# Tracing side-chain replacements in a minibinder for the ferric uptake regulation protein

A tyrosine on one helix of the ferric uptake regulation protein is the landmark of this site, with a leucine, alanines and several charged residues nearby. The binder here was a helical miniprotein of 93 residues. Nothing was tested at the bench, so all structures and binding effects below are a model's predictions.

Target sequence: MEGIKKKLQEEGFKLTPQRQATVAILLEKEDDHLSAEAIYMLVKRKYPDIGLATVYRTLEILTDLNITYRVVFDDGLARYDLKRDESNRFHHHLLCNKCGNIEEIHENLLGEVEKVVEERFHFKVEDHRLTFHGICQKCREGETHAT

Starting binder: SRLRRIAERLYRRAREAIRRGDPDAYGFAVYDYADSFADDPEPVDRIFDLFLSNAGRMPPDEAVVEALIRAARRQGERAADALRRLERILRRL

Computed backbone of the complex, before any changes:
Amino acid sequence: MEGIKKKLQEEGFKLTPQRQATVAILLEKEDDHLSAEAIYMLVKRKYPDIGLATVYRTLEILTDLNITYRVVFDDGLARYDLKRDESNRFHHHLLCNKCGNIEEIHENLLGEVEKVVEERFHFKVEDHRLTFHGICQKCREGETHAT
Amino acid sequence: SRLRRIAERLYRRAREAIRRGDPDAYGFAVYDYADSFADDPEPVDRIFDLFLSNAGRMPPDEAVVEALIRAARRQGERAADALRRLERILRRL
Repeated sequence: MEGIKKKLQEEGFKLTPQRQATVAILLEKEDDHLSAEAIYMLVKRKYPDIGLATVYRTLEILTDLNITYRVVFDDGLARYDLKRDESNRFHHHLLCNKCGNIEEIHENLLGEVEKVVEERFHFKVEDHRLTFHGICQKCREGETHAT
Repeated sequence: SRLRRIAERLYRRAREAIRRGDPDAYGFAVYDYADSFADDPEPVDRIFDLFLSNAGRMPPDEAVVEALIRAARRQGERAADALRRLERILRRL
């Protein structure tokens, strides 16, 4: 929280109570892959006068500063997740194309790939994203039964 | 295609929000649509038509109008009329 607030203030952004609440929601629910609308609804409980502009401008600033990353899922909604520190910097998701379920993978599946990239192309990898699109177990069980 | 399905889902969300009188849901759907498809002429024209047709009925949001303006600027001269109308709306906010 305080590190993010300091970075925002250093970049010249006014930290109104509504903007601070937006950041707090991201920290409290960091694994929930929240859309801007979900964040807005949670902040609105404490600050009924919050508008869409405050939420989107806060999210845009956070994304521009590489504090969050933006991913568009199959439902069309943009989702915003905090980038993690070095020890937990991977963001791997399983997205079911049939039911829309999203599951987070809690291991770095690209660790060896990143090593190859850094050694072979002399490139320092600071972040990556990996989303698998497919069919989850529940939908596969329904598909097998239906065929 | 996946992109066509995403565009259709967002468009439906915007229309449903209009139907039930929910300007917040409308704004989020329009914003995400404009931002995601800014480079795609046919989807972008579709969301311009929807937004401009409902501007008197659904209260406009500054961030939503700005997202639409960004999309119109990416389309260049072909969206010049939409851009002028969107900029007029923004000035009133």

At the start, binder helix 1 lay along the target's Asp74 loop, while helices 2 and 4 covered the surface around target Tyr56. Both chains have an Arg70, so watch which is meant. Every replacement was made in the binder and judged against the running best, initially the starting design.

## Trial 1: p.Asp61Val

The short version for p.Asp61Val: predicted to bind worse. This binder loop position rested against target Leu52 with either side chain, but binder Glu62 lost its salt bridge to target Arg57. Valine may have shifted the start of helix 4, and it was not kept.

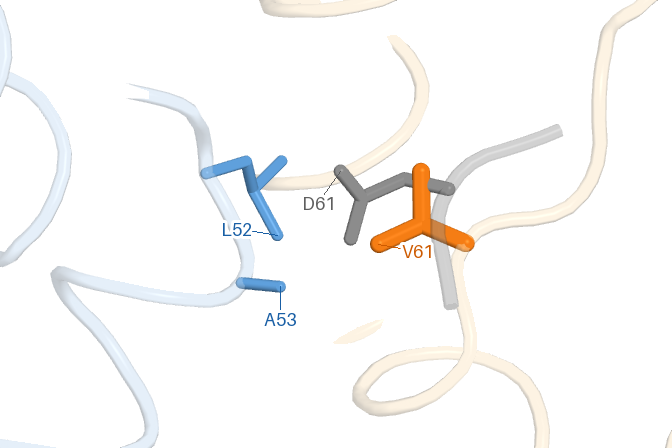
The p.Asp61Val replacement, with the old side chain in gray, the new one in orange, and target Leu52 and Ala53 in blue. The close-ups each come from a single predicted structure, whose polar contacts are dashed; the description keeps to bonds found in a majority of the models.

## Trial 2: p.Phe28Tyr

Under p.Phe28Tyr, predicted affinity moved sharply downward. On binder helix 2, Phe28 had nestled among target Ala36, Glu37, Tyr40, Leu52 and Tyr56. The tyrosine variant could not be placed reliably, perhaps because that pocket offered neither room nor a partner for an added hydroxyl.

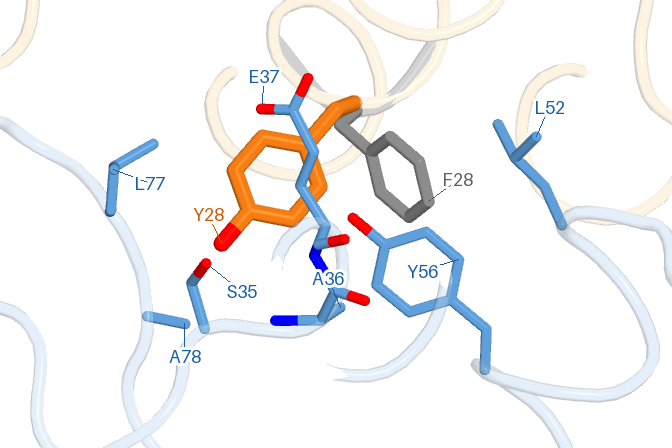
The p.Phe28Tyr variant laid onto the earlier pose, among target Ala36, Glu37, Leu52 and Tyr56.

## Trial 3: p.Phe28Ile

The model suggested that p.Phe28Ile left affinity lower than before. Isoleucine is hydrophobic too, but shorter and branched, so it probably could not fill the space the flat ring had occupied. No dependable pose emerged to check this. The penalty was smaller than for tyrosine, and binder Phe28 stayed.

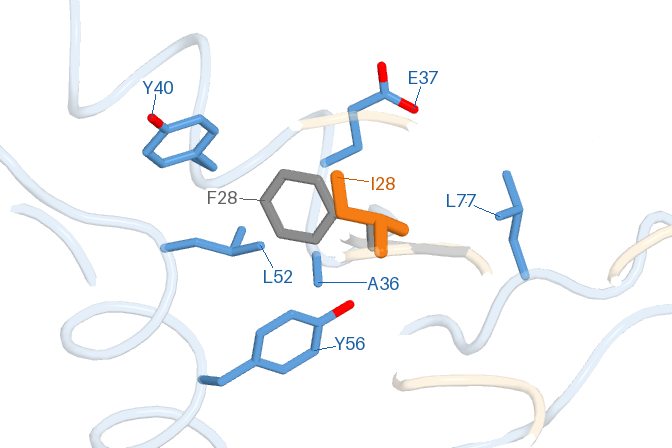
A view of p.Phe28Ile with target Ala36, Glu37, Tyr40, Leu52 and Tyr56.

## Trial 4: p.Asp32Met, p.Asp61Val and p.Glu62Asp

In comparison to the running best, the binder carrying p.Asp32Met, p.Asp61Val and p.Glu62Asp showed a large loss of predicted affinity. The original residues had, respectively, hydrogen-bonded to target Tyr56, touched Leu52 and paired with Arg57. The variant's placement was uncertain. Valine had already been unfavorable alone, and the other two replacements could not be judged separately.

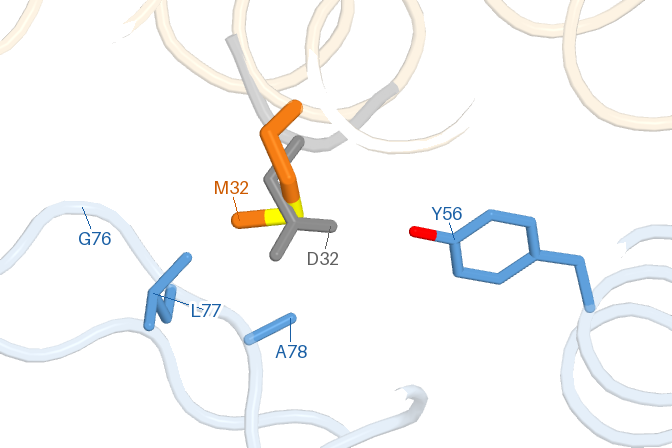
The p.Asp32Met replacement beside target Tyr56, Gly76, Leu77 and Ala78.

## Trial 5: p.Ile6Arg, p.Asp24Tyr and p.Asp35Tyr

The predicted effect of p.Ile6Arg, p.Asp24Tyr and p.Asp35Tyr was that binding got weaker. On helix 1, Arg6 traded isoleucine's contact with target Asp74 for packing and a backbone hydrogen bond at Val72. On helix 2, Tyr24 still touched target Tyr40 but lost the hydrogen bond to it and the salt bridge to Lys44. Binder Tyr35 lay against target Glu60 and Arg70 instead of pairing charges with the latter.

Binder Arg13 and Glu62 also lost their bridges to target Glu37 and Arg57. The new packing apparently did not repay so much lost charge pairing.

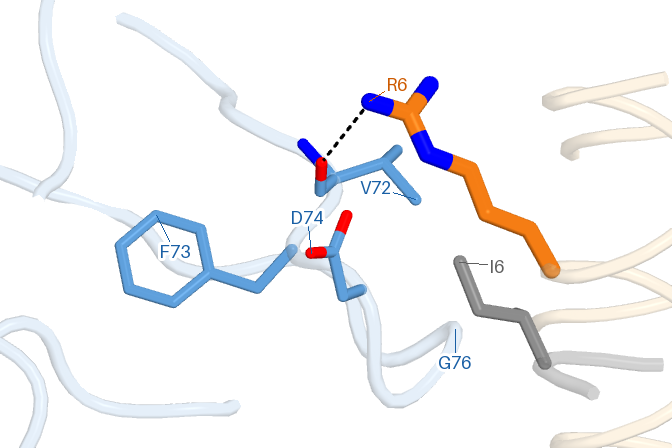
The p.Ile6Arg replacement with target Val72, Phe73, Asp74 and Gly76.

## Trial 6: p.Arg70Tyr

Here's what p.Arg70Tyr did to this binder: it greatly lowered computed affinity. The binder's Arg70, on helix 4, had formed a salt bridge with target Glu60. Neutral tyrosine cannot do that, which may be why the model found no convincing bound arrangement.

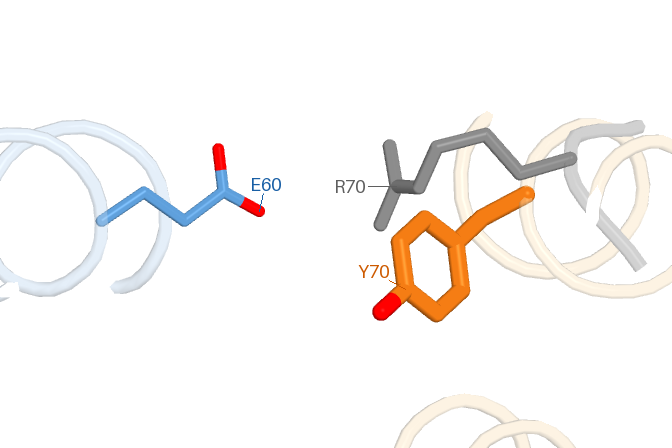
The p.Arg70Tyr variant superimposed on the earlier pose, near target Glu60.

## Trial 7: p.Arg9Glu, p.Tyr31His and p.Asp32Ser

The short version for p.Arg9Glu, p.Tyr31His and p.Asp32Ser: expected to bind much worse. The original side chains had hydrogen-bonded to the target's Asp74 backbone, Glu60 and Tyr56, respectively. Glutamate might be repelled by the acidic loop, and the shorter helix 2 residues might fall short of their partners. With no trustworthy pose and simultaneous changes, the cause stayed open.

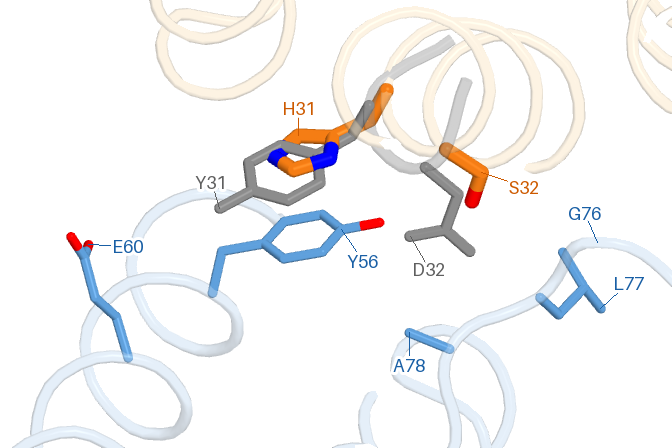
The p.Asp32Ser and p.Tyr31His replacements near target Tyr56, Glu60 and Ala78.

## Trial 8: p.Tyr31Thr

Under p.Tyr31Thr, modelled affinity dropped steeply. Binder Tyr31 had done two jobs, leaning on target Tyr56 and hydrogen-bonding to Glu60. Threonine has a hydroxyl but probably lacked the reach and surface to substitute, although its contacts could not be established.

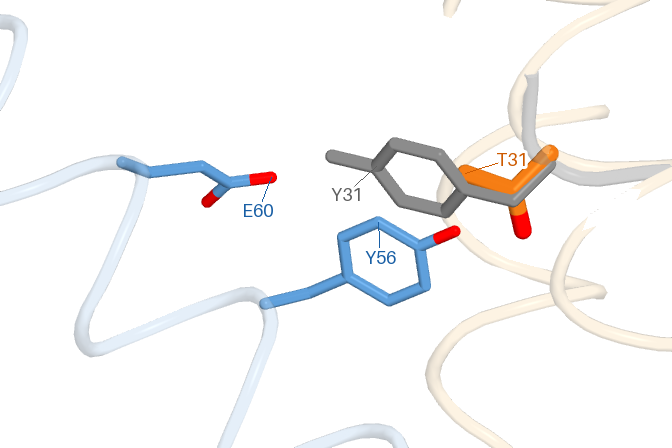
The p.Tyr31Thr variant overlaid on the earlier pose, with target Tyr56 and Glu60.

## Trial 9: p.Asp61Met

The model suggested that p.Asp61Met left affinity below that of the running best. Aspartate had touched target Leu52, whereas methionine gave no reliable pose. As with valine, a greasier residue beside that leucine did not help, hinting that aspartate supported the binder's own loop.

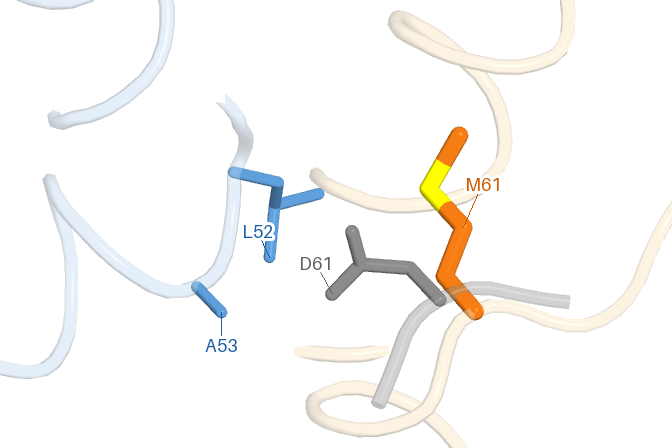
The p.Asp61Met replacement next to target Leu52 and Ala53.

## Trial 10: p.Arg13Glu

Compared with the running best, the binder carrying p.Arg13Glu showed a loss of predicted affinity. From helix 1, Arg13 had paired with target Glu37 and rested on Leu77. Reversing the charge plausibly turned attraction into repulsion, though the new geometry was unresolved.

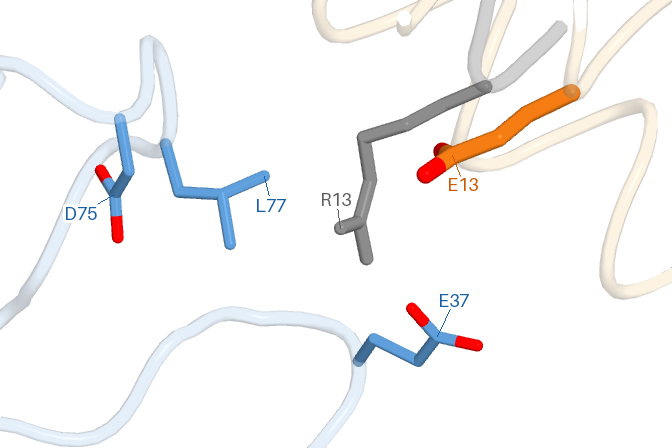
A close-up of p.Arg13Glu with target Glu37, Asp75 and Leu77.

## Trial 11: p.Phe28Tyr, p.Tyr31Ile and p.Asp32Met

The expected effect of p.Phe28Tyr, p.Tyr31Ile and p.Asp32Met was that binding got far weaker. All three helix 2 positions had contacted target Tyr56, and the variant could not be positioned with confidence. Since p.Phe28Tyr alone had been very costly, this said little about its companions. The starting design remained the running best.

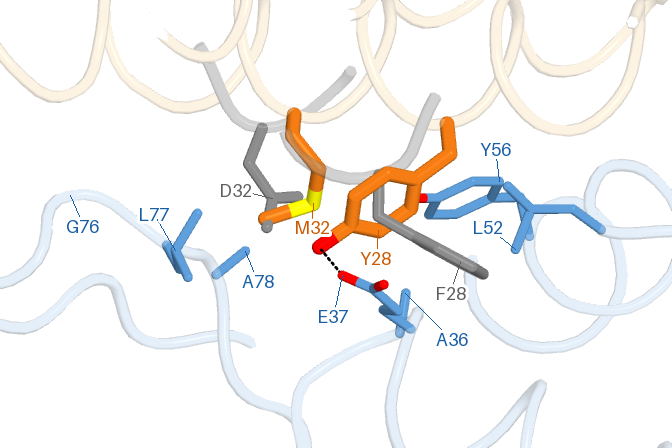
The p.Phe28Tyr and p.Asp32Met replacements among target Ala36, Glu37, Leu52, Tyr56 and Ala78.

## Trial 12: p.Asp32Glu, p.Asp35Tyr and p.Ala67Arg

Here's what p.Asp32Glu, p.Asp35Tyr and p.Ala67Arg did together: they raised predicted affinity. One methylene longer than aspartate, binder Glu32 kept the hydrogen bond to target Tyr56, added another to the Ala78 backbone and formed a salt bridge with target Arg70. Binder Tyr35 lay against that arginine, giving up aspartate's bridge to it.

On helix 4, where alanine had made no steady contact, Arg67 paired with target Glu60. Binder Arg13 lost its bridge to target Glu37. The new contacts seemed to outweigh the losses, but no single replacement could be credited. All three were carried forward.

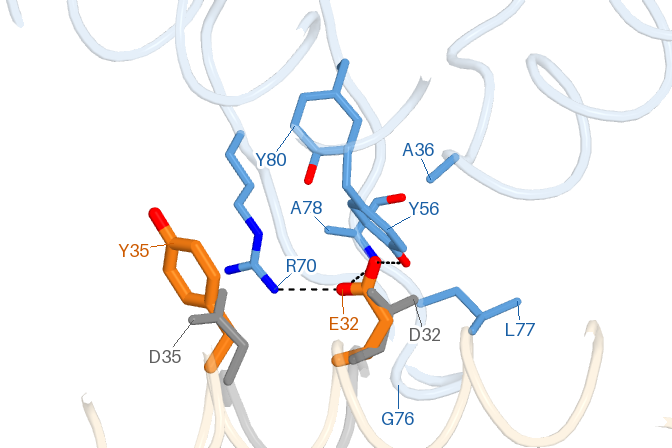
The p.Asp32Glu and p.Asp35Tyr replacements with target Tyr56, Arg70, Ala78 and Tyr80.

## Trial 13: p.Tyr31Val

The short version for p.Tyr31Val: predicted to bind worse than the new running best. Valine still touched target Tyr56 but could not hydrogen-bond to Glu60. Binder Arg13 regained its bridge to target Glu37, apparently too little to make up for the missing ring and hydroxyl.

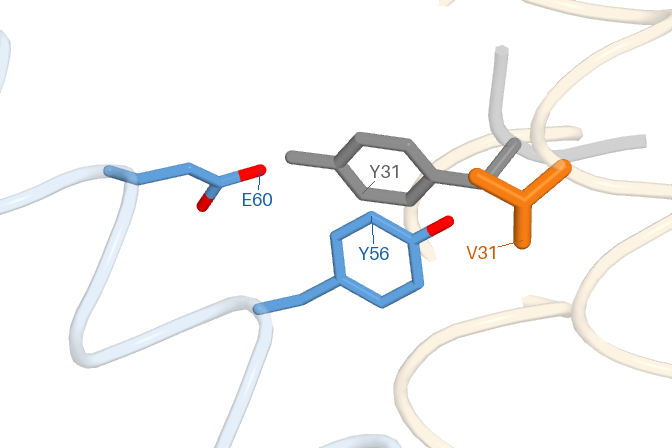
The p.Tyr31Val replacement facing target Tyr56 and Glu60.

## Trial 14: p.Tyr31Pro, p.Glu32Phe and p.Ala63Val

Under p.Tyr31Pro, p.Glu32Phe and p.Ala63Val, expected affinity fell a long way. Binder Tyr31 and Glu32 had supplied polar links to target Glu60, Tyr56, Arg70 and Ala78, while binder Ala63 had touched target Ala53. No credible pose was found. Proline may have distorted helix 2, and phenylalanine cannot form a salt bridge, but this trial did not separate the effects.

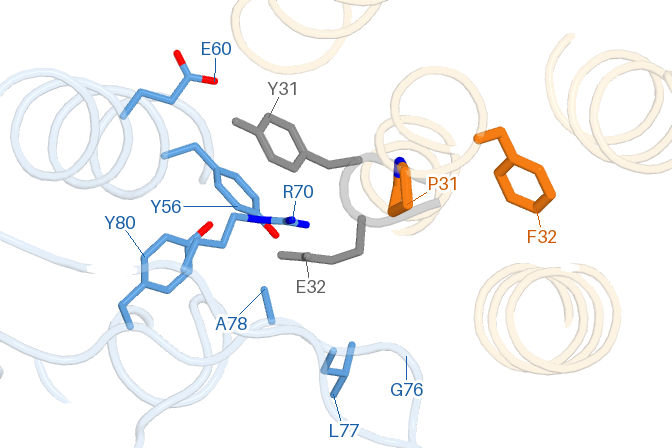
The p.Glu32Phe and p.Tyr31Pro replacements laid onto the earlier pose, near target Tyr56, Glu60 and Arg70.

## Trial 15: p.Ser36Asp

The model suggested that p.Ser36Asp left affinity higher than before. Serine on helix 2 had only grazed target Arg70 and Val72, whereas aspartate formed a salt bridge with that arginine, the likeliest source of the gain.

Elsewhere, binder Ile6 picked up target Val72, and binder Arg13 hydrogen-bonded to the target's Asp75 backbone. Binder Glu32 settled against target Tyr56 but let go of Ala78. The replacement was kept.

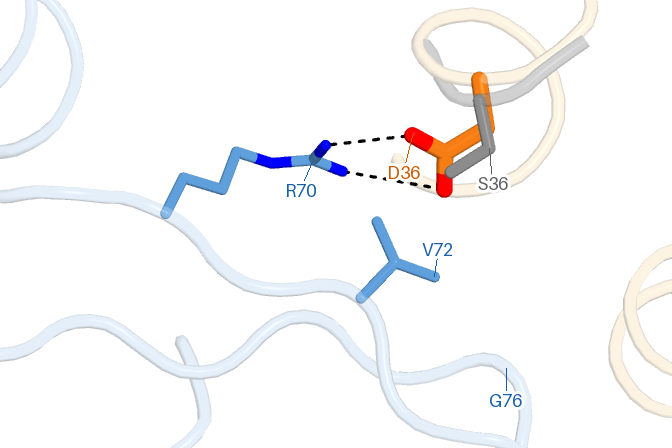
The p.Ser36Asp replacement beside target Arg70, Val72 and Gly76.

## Trial 16: p.Gly27Tyr

Against the running best, the binder carrying p.Gly27Tyr showed a large loss of computed affinity. Glycine on helix 2 had just brushed target Leu52. Tyrosine packed against it, while binder Asp61 lost its own contact there. Crowding was a possible cause, but the contacts alone did not explain so large a drop.

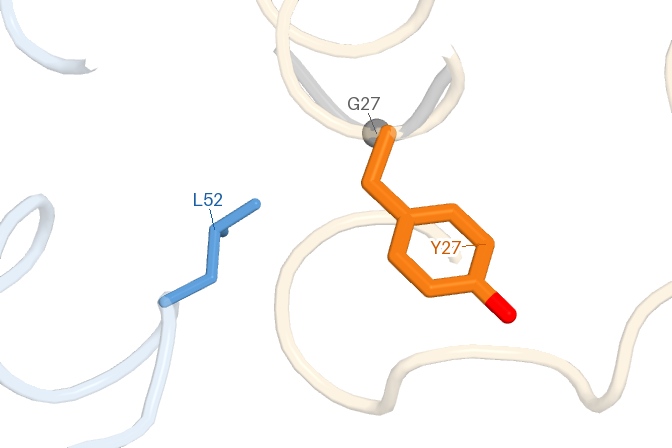
A close-up of p.Gly27Tyr and target Leu52.

## Trial 17: p.Ala63Val

The predicted effect of p.Ala63Val on its own was that binding got stronger. In the running best, this helix 4 alanine had rested only on target Ala53, while valine reached Leu52 and Tyr56 as well. Its extra methyl groups presumably filled a small hydrophobic gap. Valine was carried forward, and the result suggested that its companions had caused the loss in trial 14.

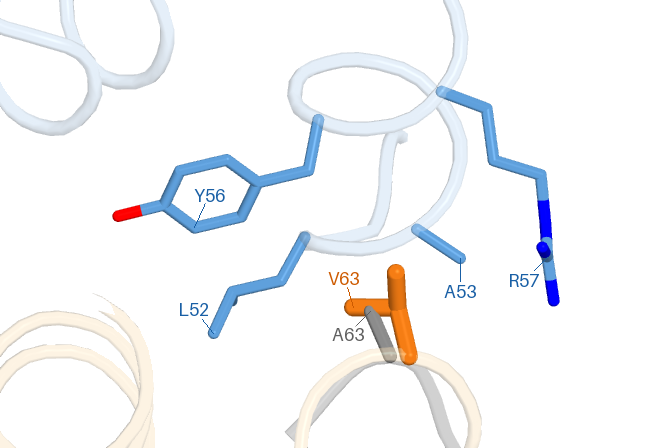
The p.Ala63Val replacement among target Leu52, Ala53, Tyr56 and Arg57.

## Trial 18: p.Leu10His, p.Arg13Tyr and p.Tyr35Lys

Here's what p.Leu10His, p.Arg13Tyr and p.Tyr35Lys did: they cut predicted affinity severely. Binder His10 swapped leucine's packing on target Gly76 for a backbone hydrogen bond, and binder Tyr13 hydrogen-bonded to target Glu37 where arginine had rested on Leu77. Binder Ile6 lost touch with target Asp74.

Binder Lys35 lay against target Arg70 as tyrosine had, putting like charges together. Repulsion or looser helix 1 packing could each have outweighed the new hydrogen bonds.

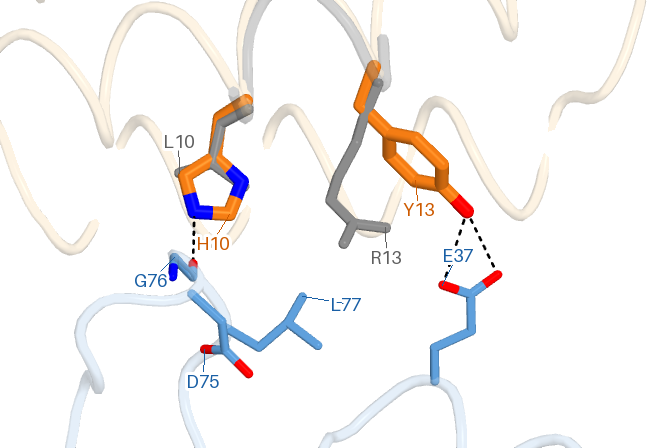
The p.Arg13Tyr and p.Leu10His replacements with target Glu37, Asp75, Gly76 and Leu77.

## Trial 19: p.Asp61Leu

The short version for p.Asp61Leu: expected to bind far worse. By now binder Asp61 only skimmed target Leu52 and Ala53, and the leucine variant had no clear placement, so contacts did not account for the loss. Aspartate often caps the start of a helix, and such a role before helix 4 would fit the valine, methionine and leucine results alike.

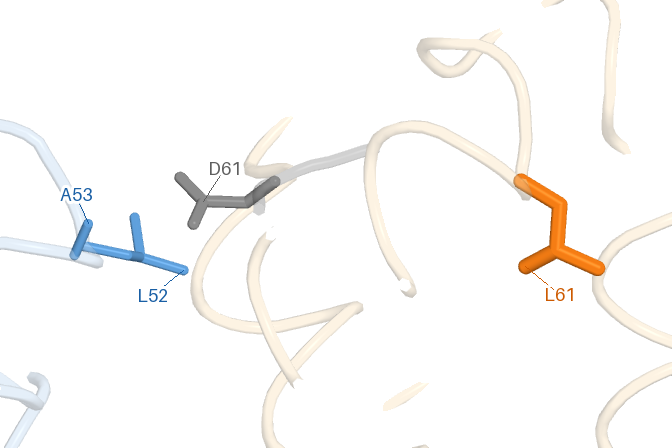
The p.Asp61Leu variant superimposed on the earlier pose, beside target Leu52 and Ala53.

## The best design and what the predictions favor

The overall best came from trial 17 and carried p.Asp32Glu, p.Asp35Tyr, p.Ser36Asp, p.Ala63Val and p.Ala67Arg. It was predicted to bind far better than the start, with a confidently modelled interface.

Final binder: SRLRRIAERLYRRAREAIRRGDPDAYGFAVYEYAYDFADDPEPVDRIFDLFLSNAGRMPPDEVVVERLIRAARRQGERAADALRRLERILRRL

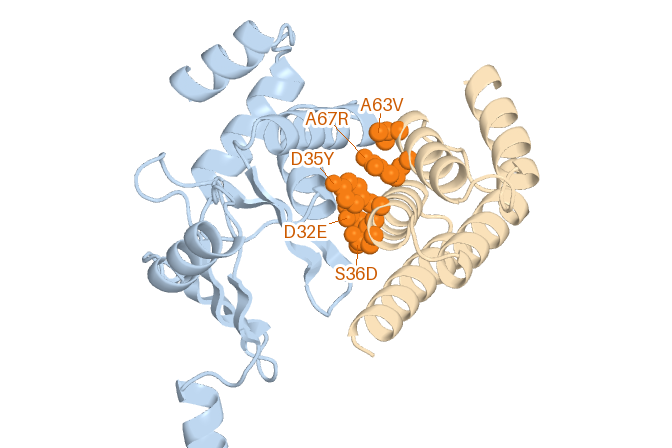
The whole final complex, with the target in pale blue, the binder in pale orange and side chains that differ from the start as orange spheres.

The predictions favored a closely fitted core around target Leu52 and Tyr56: phenylalanine at binder position 28, tyrosine at 31 with its hydrogen bond to target Glu60, and a compact valine at 63.

Around that core, they favored complementary charges. Target Arg70 was met by binder Glu32 and Asp36, with Tyr35 alongside, and target Glu60 by binder Arg67 and Arg70. Binder Glu62 and Glu66 paired with target Arg57, and binder Asp24 with target Lys44. Helix 1 held the target's Val72 to Leu77 stretch through arginines at binder positions 2, 9 and 13 and aliphatic residues at 6 and 10. Many of these positions were never tested singly, so their individual weight was less certain.

The changes to avoid, on these predictions, were hydrophobic residues at binder position 61, a bulky ring at 27, a hydroxyl or branched aliphatic side chain at 28, loss of the tyrosine at 31, an acid at 13 and loss of the positive charge at 70. The favored route was to preserve the aromatic core, fill the gap beside it modestly, and give the target's nearby charges opposite partners.